# Side-chain replacements in a nanobody against a PAAR domain protein

The target, a PAAR domain-containing protein from Burkholderiaceae: MRKAVVRHGDPTTTGGLVVAQSSKRFDNGKIVALDGDEATCGDCSGIFKILGTGKGMDEKNRCAVVEQDLVLCPCGKNRVLVGKNPGIFIG

The starting binder, a 117-residue nanobody: QVQLVESGGGLVQPGGSLRLSCAASRSISSFLEVGWYRQAPGKERESVASHFDNGKKRYADSVKGRFTISRDNAKNTVYLQMNSLKPEDTAVYYCTTHERGADEFSWGQGTQVTVSS

Structure prediction before any mutation:
């Protein structure tokens, strides 16, 4: 199943947003998220690492973050989504 | 929804300081994130500093030790103190926020910072 690569500013299932600022790649003006980038959580206070699972695309041994990847925050329910105009897909 | 207005930009010599302000149209106390981005001519927009609702701050490597983000919840205002300015800091600086429940960052109109001798 193809999954979209997540970018800086994309939403999460709890109402947070992805904070991805380490990749040099862009997708429609948004920096691509890599494993270990962070996201906020609508149900938790602070910012937490994303566990990226996007095999087949990586940068300096960090794979891409794809839709539905888990944000490692205390609620255990926070997953990244893809926002508008996804242009990169893996799978 | 939230409206953001930046101020405090201007022309300054290398080594100088500026403080940028960002006034929000309503309370920022519940916002998940407030921050500053910049965009130089011909370059992509980049994050400069972020302040999260648990007090944690993040800075671009190029500004660490020189810039400080802060917030004043009573005034609904976010600040960026910029010290030891360099010509490469020349850019339009944008205030950003993420309100709990919003699906996108909110952005201000930007304020020009020019560092030149």
């Amino acid at each position: 199943m193809r999954k979209a690569v997540v970018r800086h500013g994309d939403p999460t299932t709890t109402g947070g947003l992805v904070v991805a600022q380490s990749s040099k790649r862009f997708d429609n003006g948004k920096i691509v998220a890599l494993d270990g980038d962070e996201a906020t959580c609508g149900d938790c206070s602070g910012i937490f690492k994303i566990l990226g699972t996007g095999k087949g695309m990586d940068e300096k041994n960090r794979c891409a973050v794809v839709e539905q990847d888990l944000v490692l925050c205390p609620c255990g329910k926070n997953r990244v989504l893809v926002g508008k105009n996804p242009g990169i897909f893996i799978g | 929804q939230v409206q953001l207005v930046e101020s405090g930009g201007g022309l300054v010599q290398p080594g100088g300081s500026l403080r940028l302000s960002c006034a929000a149209s309503r309370s920022i106390s519940s916002f998940l994130e407030v921050g500053w981005y910049r965009q130089a001519p011909g370059k992509e927009r980049e994050s400069v500093a972020s302040h999260f609702d648990n007090g944690k701050k993040r800075y671009a490597d190029s500004v660490k030790g020189r810039f400080t983000i802060s917030r004043d919840n009573a005034k609904n205002t976010v600040y960026l103190q910029m010290n030891s300015l360099k010509p490469e800091d020349t850019a339009v600086y944008y205030c950003t926020t993420h309100e709990r429940g919003a699906d996108e960052f909110s952005w201000g109109q930007g304020t020009q910072v020019t560092v030149s001798s």

The site on the target combines strand residues, including Gly9, Gly15 to Val19, Phe26 and Glu38, with loop residues His8, Gln21 and Thr40 to Ile47. It is rich in glycine, which leaves backbone accessible. The nanobody meets it with all three CDRs and part of its framework. Numbering runs sequentially along each chain, without an antibody scheme.

Every structure and effect described here is computed, and none is measured. Each step makes one replacement in the binder and is compared with the baseline, the best design up to that point.

## 1. Arg58His

Arg58His likely disfavors complex formation. In the baseline, Arg58 of CDR2 forms a salt bridge with the target's Glu38, while the variant cannot be placed with confidence. Histidine is shorter and mostly uncharged at neutral pH, so it probably cannot maintain that pairing.

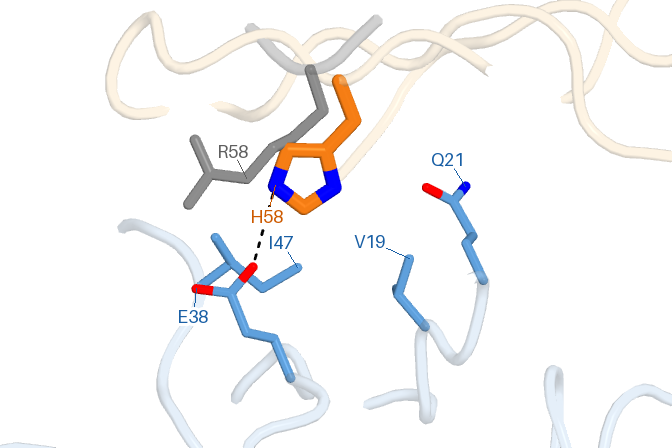
Arg58His near the target's Val19, Gln21, Glu38 and Ile47, with the old side chain gray, the new one orange and target residues blue. Throughout, dashed lines are the polar contacts of just the one model drawn; only those that persist from model to model count as bonds in the text.

## 2. Arg100Gly

Arg100Gly likely makes the nanobody a much looser binder than the baseline. Arg100, in CDR3, lies against the target's Gly42 and hydrogen-bonds to its backbone. Glycine has no side chain to do either and may also make the loop more flexible. No reliable binding geometry emerges.

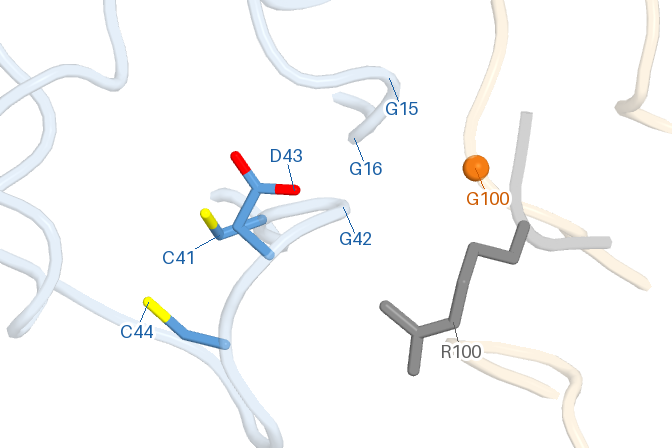
Arg100Gly laid onto the baseline pose, near the target's Cys41, Gly42 and Asp43.

## 3. Leu32Val

The Leu32Val variant is predicted to bind more weakly than the baseline. Leu32 of CDR1 rests on the target's Thr40 and Cys41. Valine is also hydrophobic but has one carbon fewer and may fall short of that surface, though its position in the complex is uncertain.

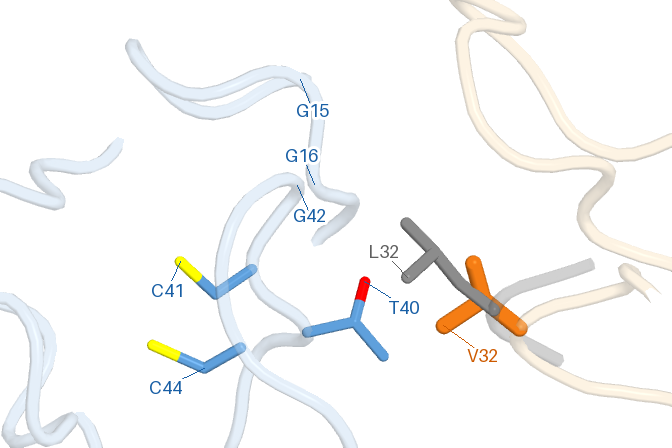
Leu32Val beside the target's Thr40, Cys41 and Gly42.

## 4. Phe105Thr

Phe105Thr likely works against complex formation. The ring of Phe105, in CDR3, covers the target's Gly9 and Leu17. The variant has no dependable pose, but a short, partly polar threonine would presumably leave much of Leu17 uncovered.

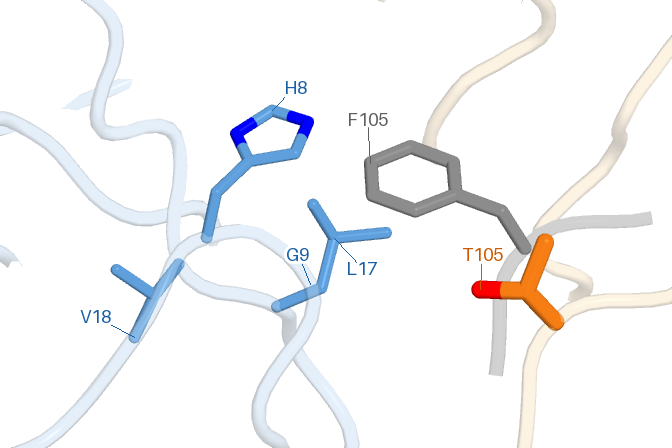
Phe105Thr near the target's His8, Gly9 and Leu17.

## 5. Asp53Ala

Asp53Ala is expected to loosen binding greatly. Asp53 of CDR2 sits against the target's Ser45 and hydrogen-bonds to both that residue and the backbone of Gly46. Alanine's methyl group cannot form hydrogen bonds, which may be why the model no longer settles on a clear complex.

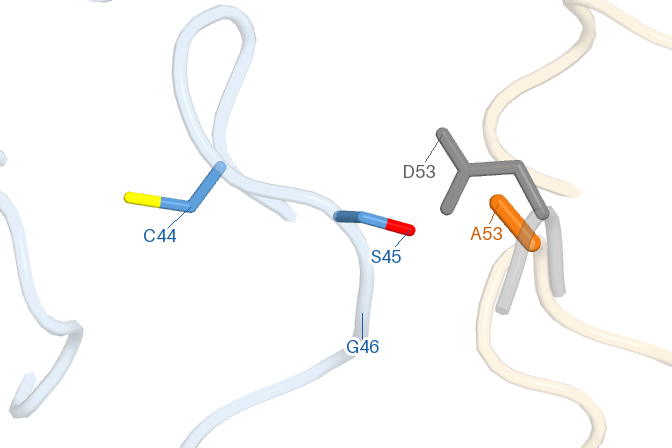
Asp53Ala beside the target's Cys44, Ser45 and Gly46.

## 6. Leu32Ile

The Leu32Ile variant is predicted to bind more tightly, and it becomes the baseline. Where leucine touches the target's Thr40 and Cys41, isoleucine keeps only Thr40, so the contacts alone do not explain the gain. Perhaps branching close to the backbone helps seat CDR1, provided the side chain keeps the bulk that valine lacks.

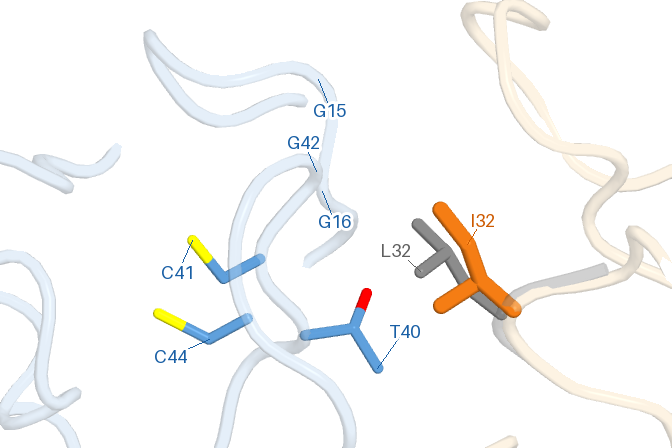
Leu32Ile beside the target's Thr40, Cys41 and Gly42.

## 7. Glu104Ile

Glu104Ile likely disfavors complex formation strongly. In the current baseline, Glu104 of CDR3 only grazes the target's Leu17, hardly enough to explain the variant's failure to dock convincingly. In the starting model, however, it forms a salt bridge with the target's Lys84, so its charge may matter more than this pose suggests.

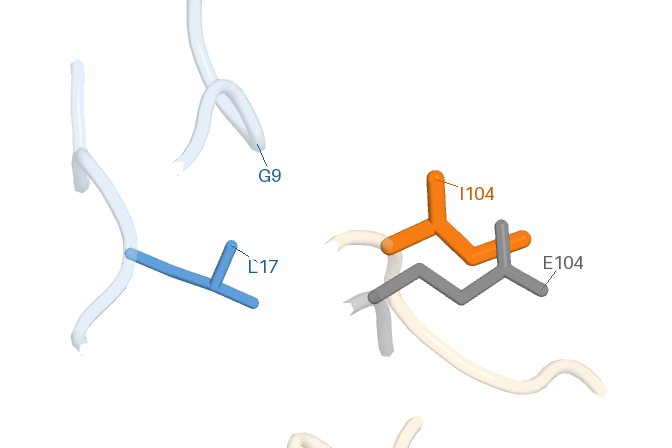
Glu104Ile near the target's Gly9 and Leu17.

## 8. His98Phe

His98Phe likely makes the nanobody a far looser binder. His98 of CDR3 lies on the target's Gly16 and Leu17, and the variant's placement is unresolved. Phenylalanine keeps a flat ring but is larger and has no polar nitrogens. Either difference could matter so close to the target's backbone.

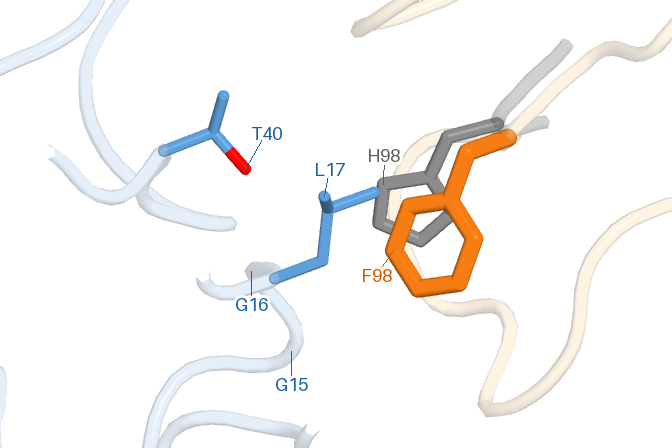
His98Phe against the target's Gly15, Gly16, Leu17 and Thr40.

## 9. Arg58Ala

The Arg58Ala variant is predicted to bind much more weakly than the baseline. Alanine removes both the charge and the reach needed for the salt bridge to the target's Glu38, and no trustworthy pose remains. Together with the histidine result, this points to a need for a long, positive side chain.

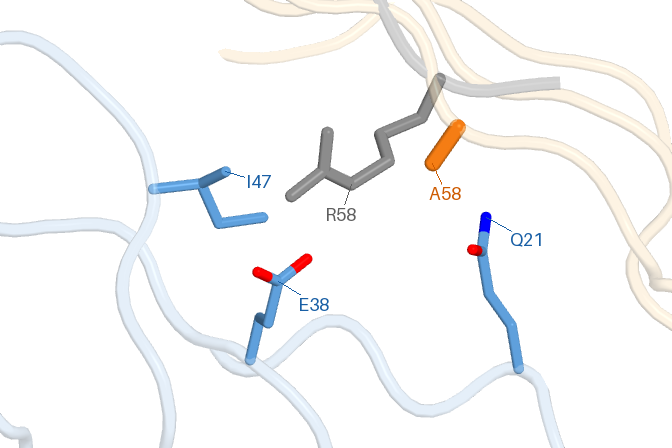
Arg58Ala near the target's Gln21, Glu38 and Ile47.

## 10. Arg100Lys

Arg100Lys likely sets complex formation back sharply, and the variant has no well-defined pose. Lysine preserves the positive charge, so charge alone seems insufficient. Arginine's longer side chain and flat guanidinium group may be what allow the hydrogen bond to the backbone of the target's Gly42.

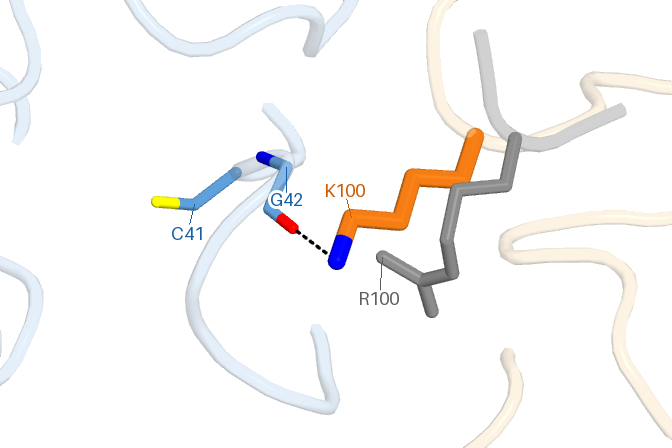
Arg100Lys beside the target's Cys41 and Gly42.

## 11. His98Arg

His98Arg is expected to give a much looser binder. It puts a long, charged side chain where histidine rests on the target's Gly16 and Leu17, and the modelled complex becomes uncertain. Since both phenylalanine and arginine are larger than histidine, limited room is a plausible common cause.

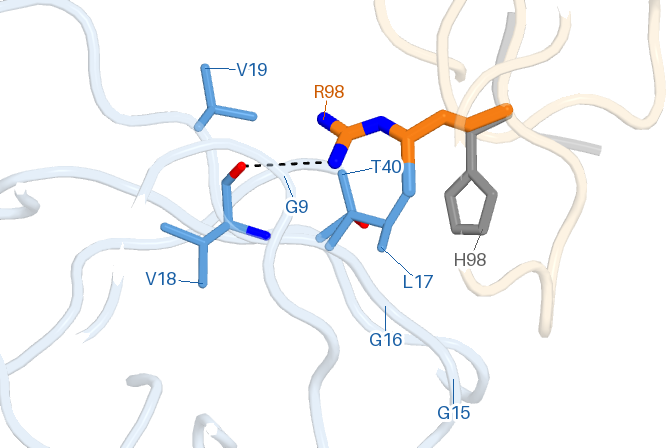
His98Arg near the target's Gly16, Leu17, Val19 and Thr40.

## 12. Phe52Leu

Predicted binding is far weaker for Phe52Leu than for the baseline. Phe52 of CDR2 presses against the target's Thr40 and Ile47. Leucine stays hydrophobic but gives up the broad, flat face that probably helps span the two, and the variant finds no convincing orientation.

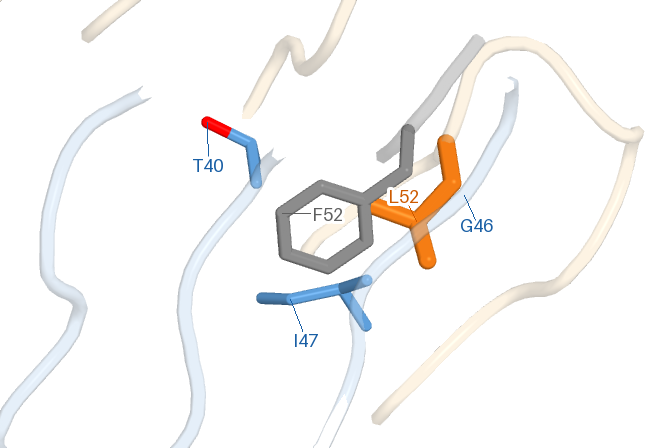
Phe52Leu near the target's Thr40, Gly46 and Ile47.

## 13. Arg100Val

Arg100Val likely disfavors complex formation by a wide margin. The hydrogen bond to the backbone of the target's Gly42 disappears, and valine makes no consistent contact in its place. The binder's His98 gains a hydrogen bond to the target's Thr40, apparently without compensating. Glycine, lysine and valine all fall well short of arginine here.

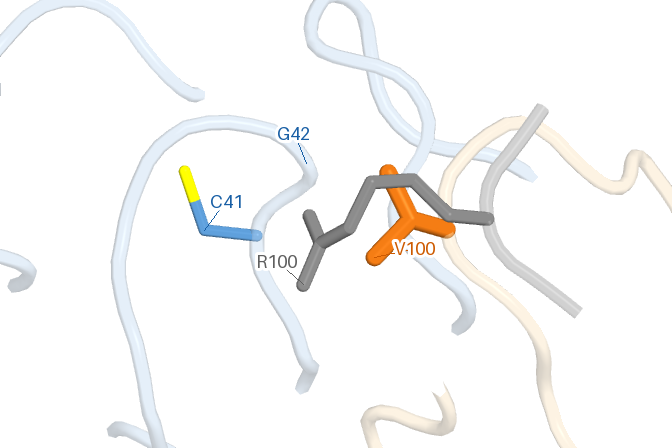
Arg100Val beside the target's Cys41 and Gly42.

## 14. Phe105Arg

Phe105Arg likely makes the nanobody a tighter binder, and it joins Ile32 in the baseline. Phenylalanine here touches the target's His8, Gly9 and Leu17, whereas arginine keeps only Leu17. In the framework, Glu44 also loses contact with the target's Phe26, and Ser47 with the target's Gln21.

These losses leave the gain unexplained. Arginine's long aliphatic stem may cover Leu17 in a way that threonine cannot, which would make reach more important than aromaticity at this position.

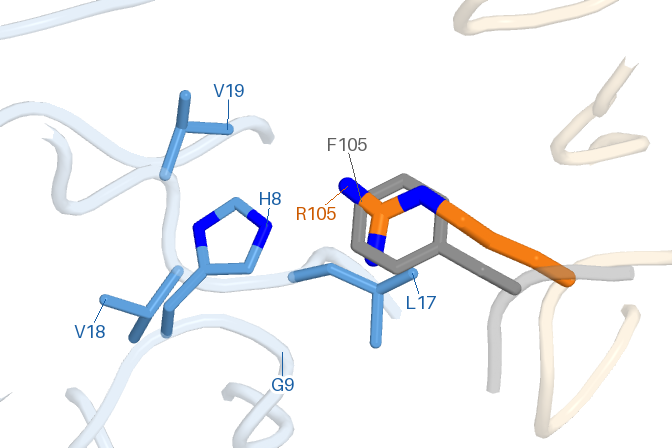
Phe105Arg near the target's His8, Gly9 and Leu17.

## 15. Phe52Trp

The Phe52Trp variant is predicted to bind much more weakly. In this baseline, Phe52 nestles among the target's Val19, Thr40 and Ile47. Tryptophan is aromatic too, but its fused rings may be too wide for that space, and the model cannot position the variant reliably.

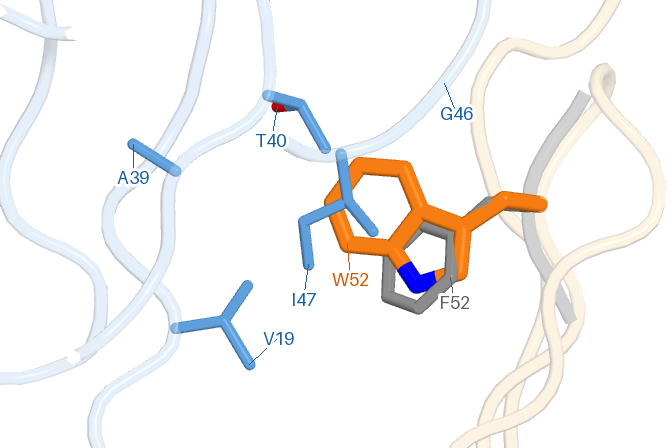
Phe52Trp laid onto the baseline pose, among the target's Val19, Thr40 and Ile47.

## 16. Lys56Tyr

Lys56Tyr likely hinders complex formation severely and leaves the pose in doubt. Lys56 of CDR2 merely brushes the target's Ile47, so direct contact does not account for the effect. A bulky ring might disturb CDR2, or the lost charge might matter near the target's Glu38, but both ideas are speculative.

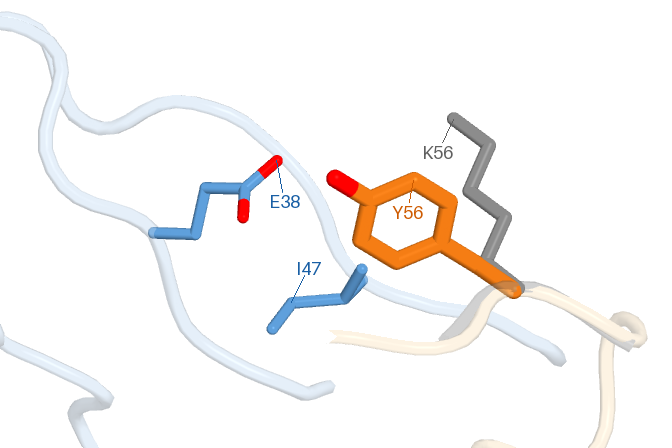
Lys56Tyr laid onto the baseline pose, near the target's Glu38 and Ile47.

## 17. Phe52Arg

Phe52Arg is expected to loosen binding substantially, and no credible complex results. It brings a flexible, charged side chain to the largely nonpolar patch formed by the target's Val19, Thr40 and Ile47. Burying that charge would probably be costly, on top of losing the ring.

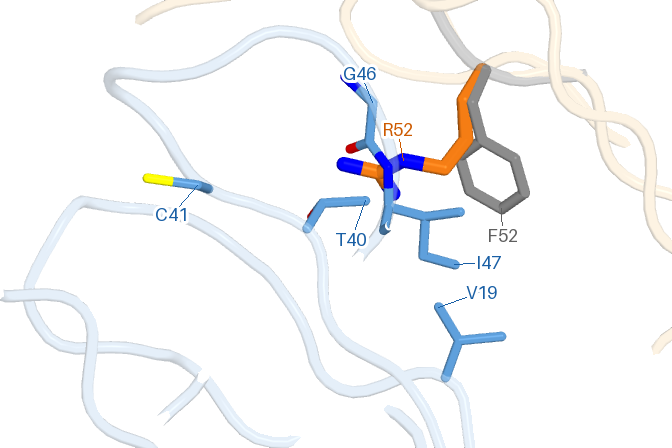
Phe52Arg laid onto the baseline pose, among the target's Val19, Thr40 and Ile47.

## 18. Phe52Tyr

The Phe52Tyr variant is predicted to bind more tightly and is carried forward with Ile32 and Arg105. Tyrosine keeps the six-membered ring against the target's Thr40 and Ile47, although the Val19 contact drops out. Its hydroxyl makes no identified hydrogen bond to the target, so the source of its advantage is unclear.

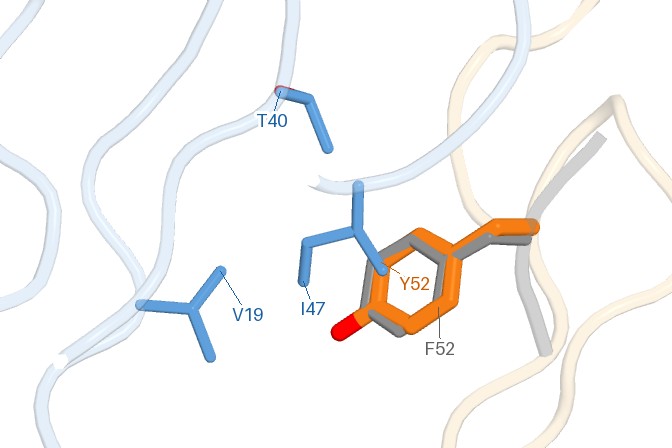
Phe52Tyr beside the target's Val19, Thr40 and Ile47.

## 19. Tyr52Ile

Tyr52Ile likely disfavors complex formation strongly. A branched aliphatic side chain takes the place of the ring lying on the target's Thr40 and Ile47, and the binding geometry becomes indeterminate. As with leucine, hydrophobicity seems not to be enough without a suitably sized flat ring.

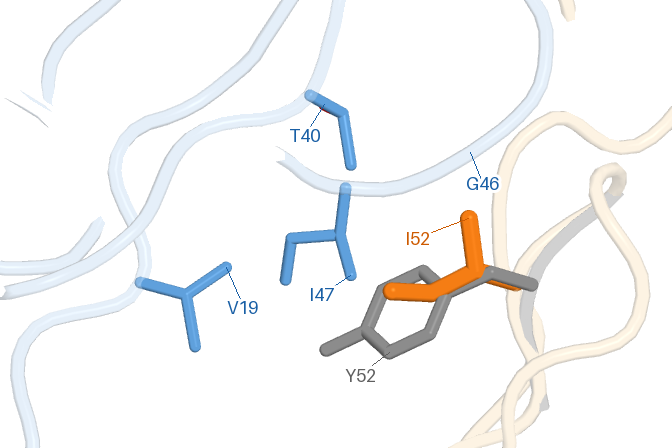
Tyr52Ile laid onto the baseline pose, near the target's Val19, Thr40 and Ile47.

## What this target wants from a binder

The best design overall carries Leu32Ile + Phe52Tyr + Phe105Arg: QVQLVESGGGLVQPGGSLRLSCAASRSISSFIEVGWYRQAPGKERESVASHYDNGKKRYADSVKGRFTISRDNAKNTVYLQMNSLKPEDTAVYYCTTHERGADERSWGQGTQVTVSS

Its interface is modelled with confidence, and it is predicted to bind far better than the starting nanobody.

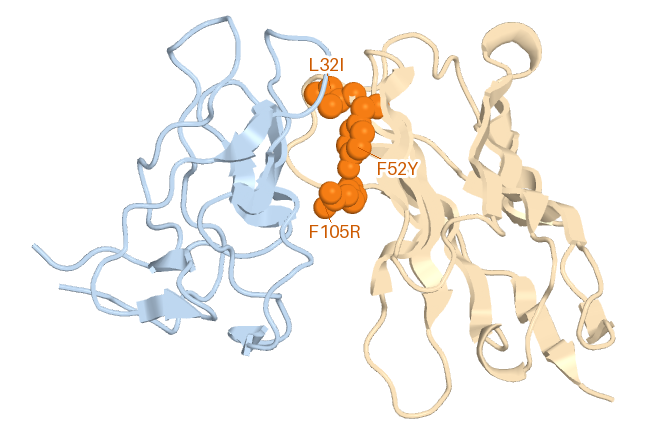
The whole final complex, with the target pale blue, the binder pale orange and the side chains that differ from the start as orange spheres.

The predictions favor keeping three polar anchors on the binder: Arg58 for the salt bridge to the target's Glu38, Asp53 against its Ser45 and Gly46 backbone, and Arg100 for its Gly42 backbone. Binder residues Asn54 (on Ser45 and Gly46), Tyr37 (hydrogen-bonded to His8) and Glu44 (back on Phe26) also contact the target in the best design, but their importance is untested.

For packing, the predictions favor isoleucine at binder position 32, against the target's Thr40, and a single aromatic ring at 52, preferably tyrosine, across Thr40 and Ile47. Over the target's Leu17 they favor a compact histidine at 98 and a long side chain at 105, where arginine does best of those tried.

They argue against shortening the anchors, substituting lysine at 100, enlarging 98, using small side chains at 32 or 105, and putting aliphatic, charged or fused-ring side chains at 52. Lys56 and Glu104 also look worth keeping despite their marginal contacts. None of the retained replacements adds a target contact in its step, so the predictions appear to reward how well a side chain fits more than how many residues it touches.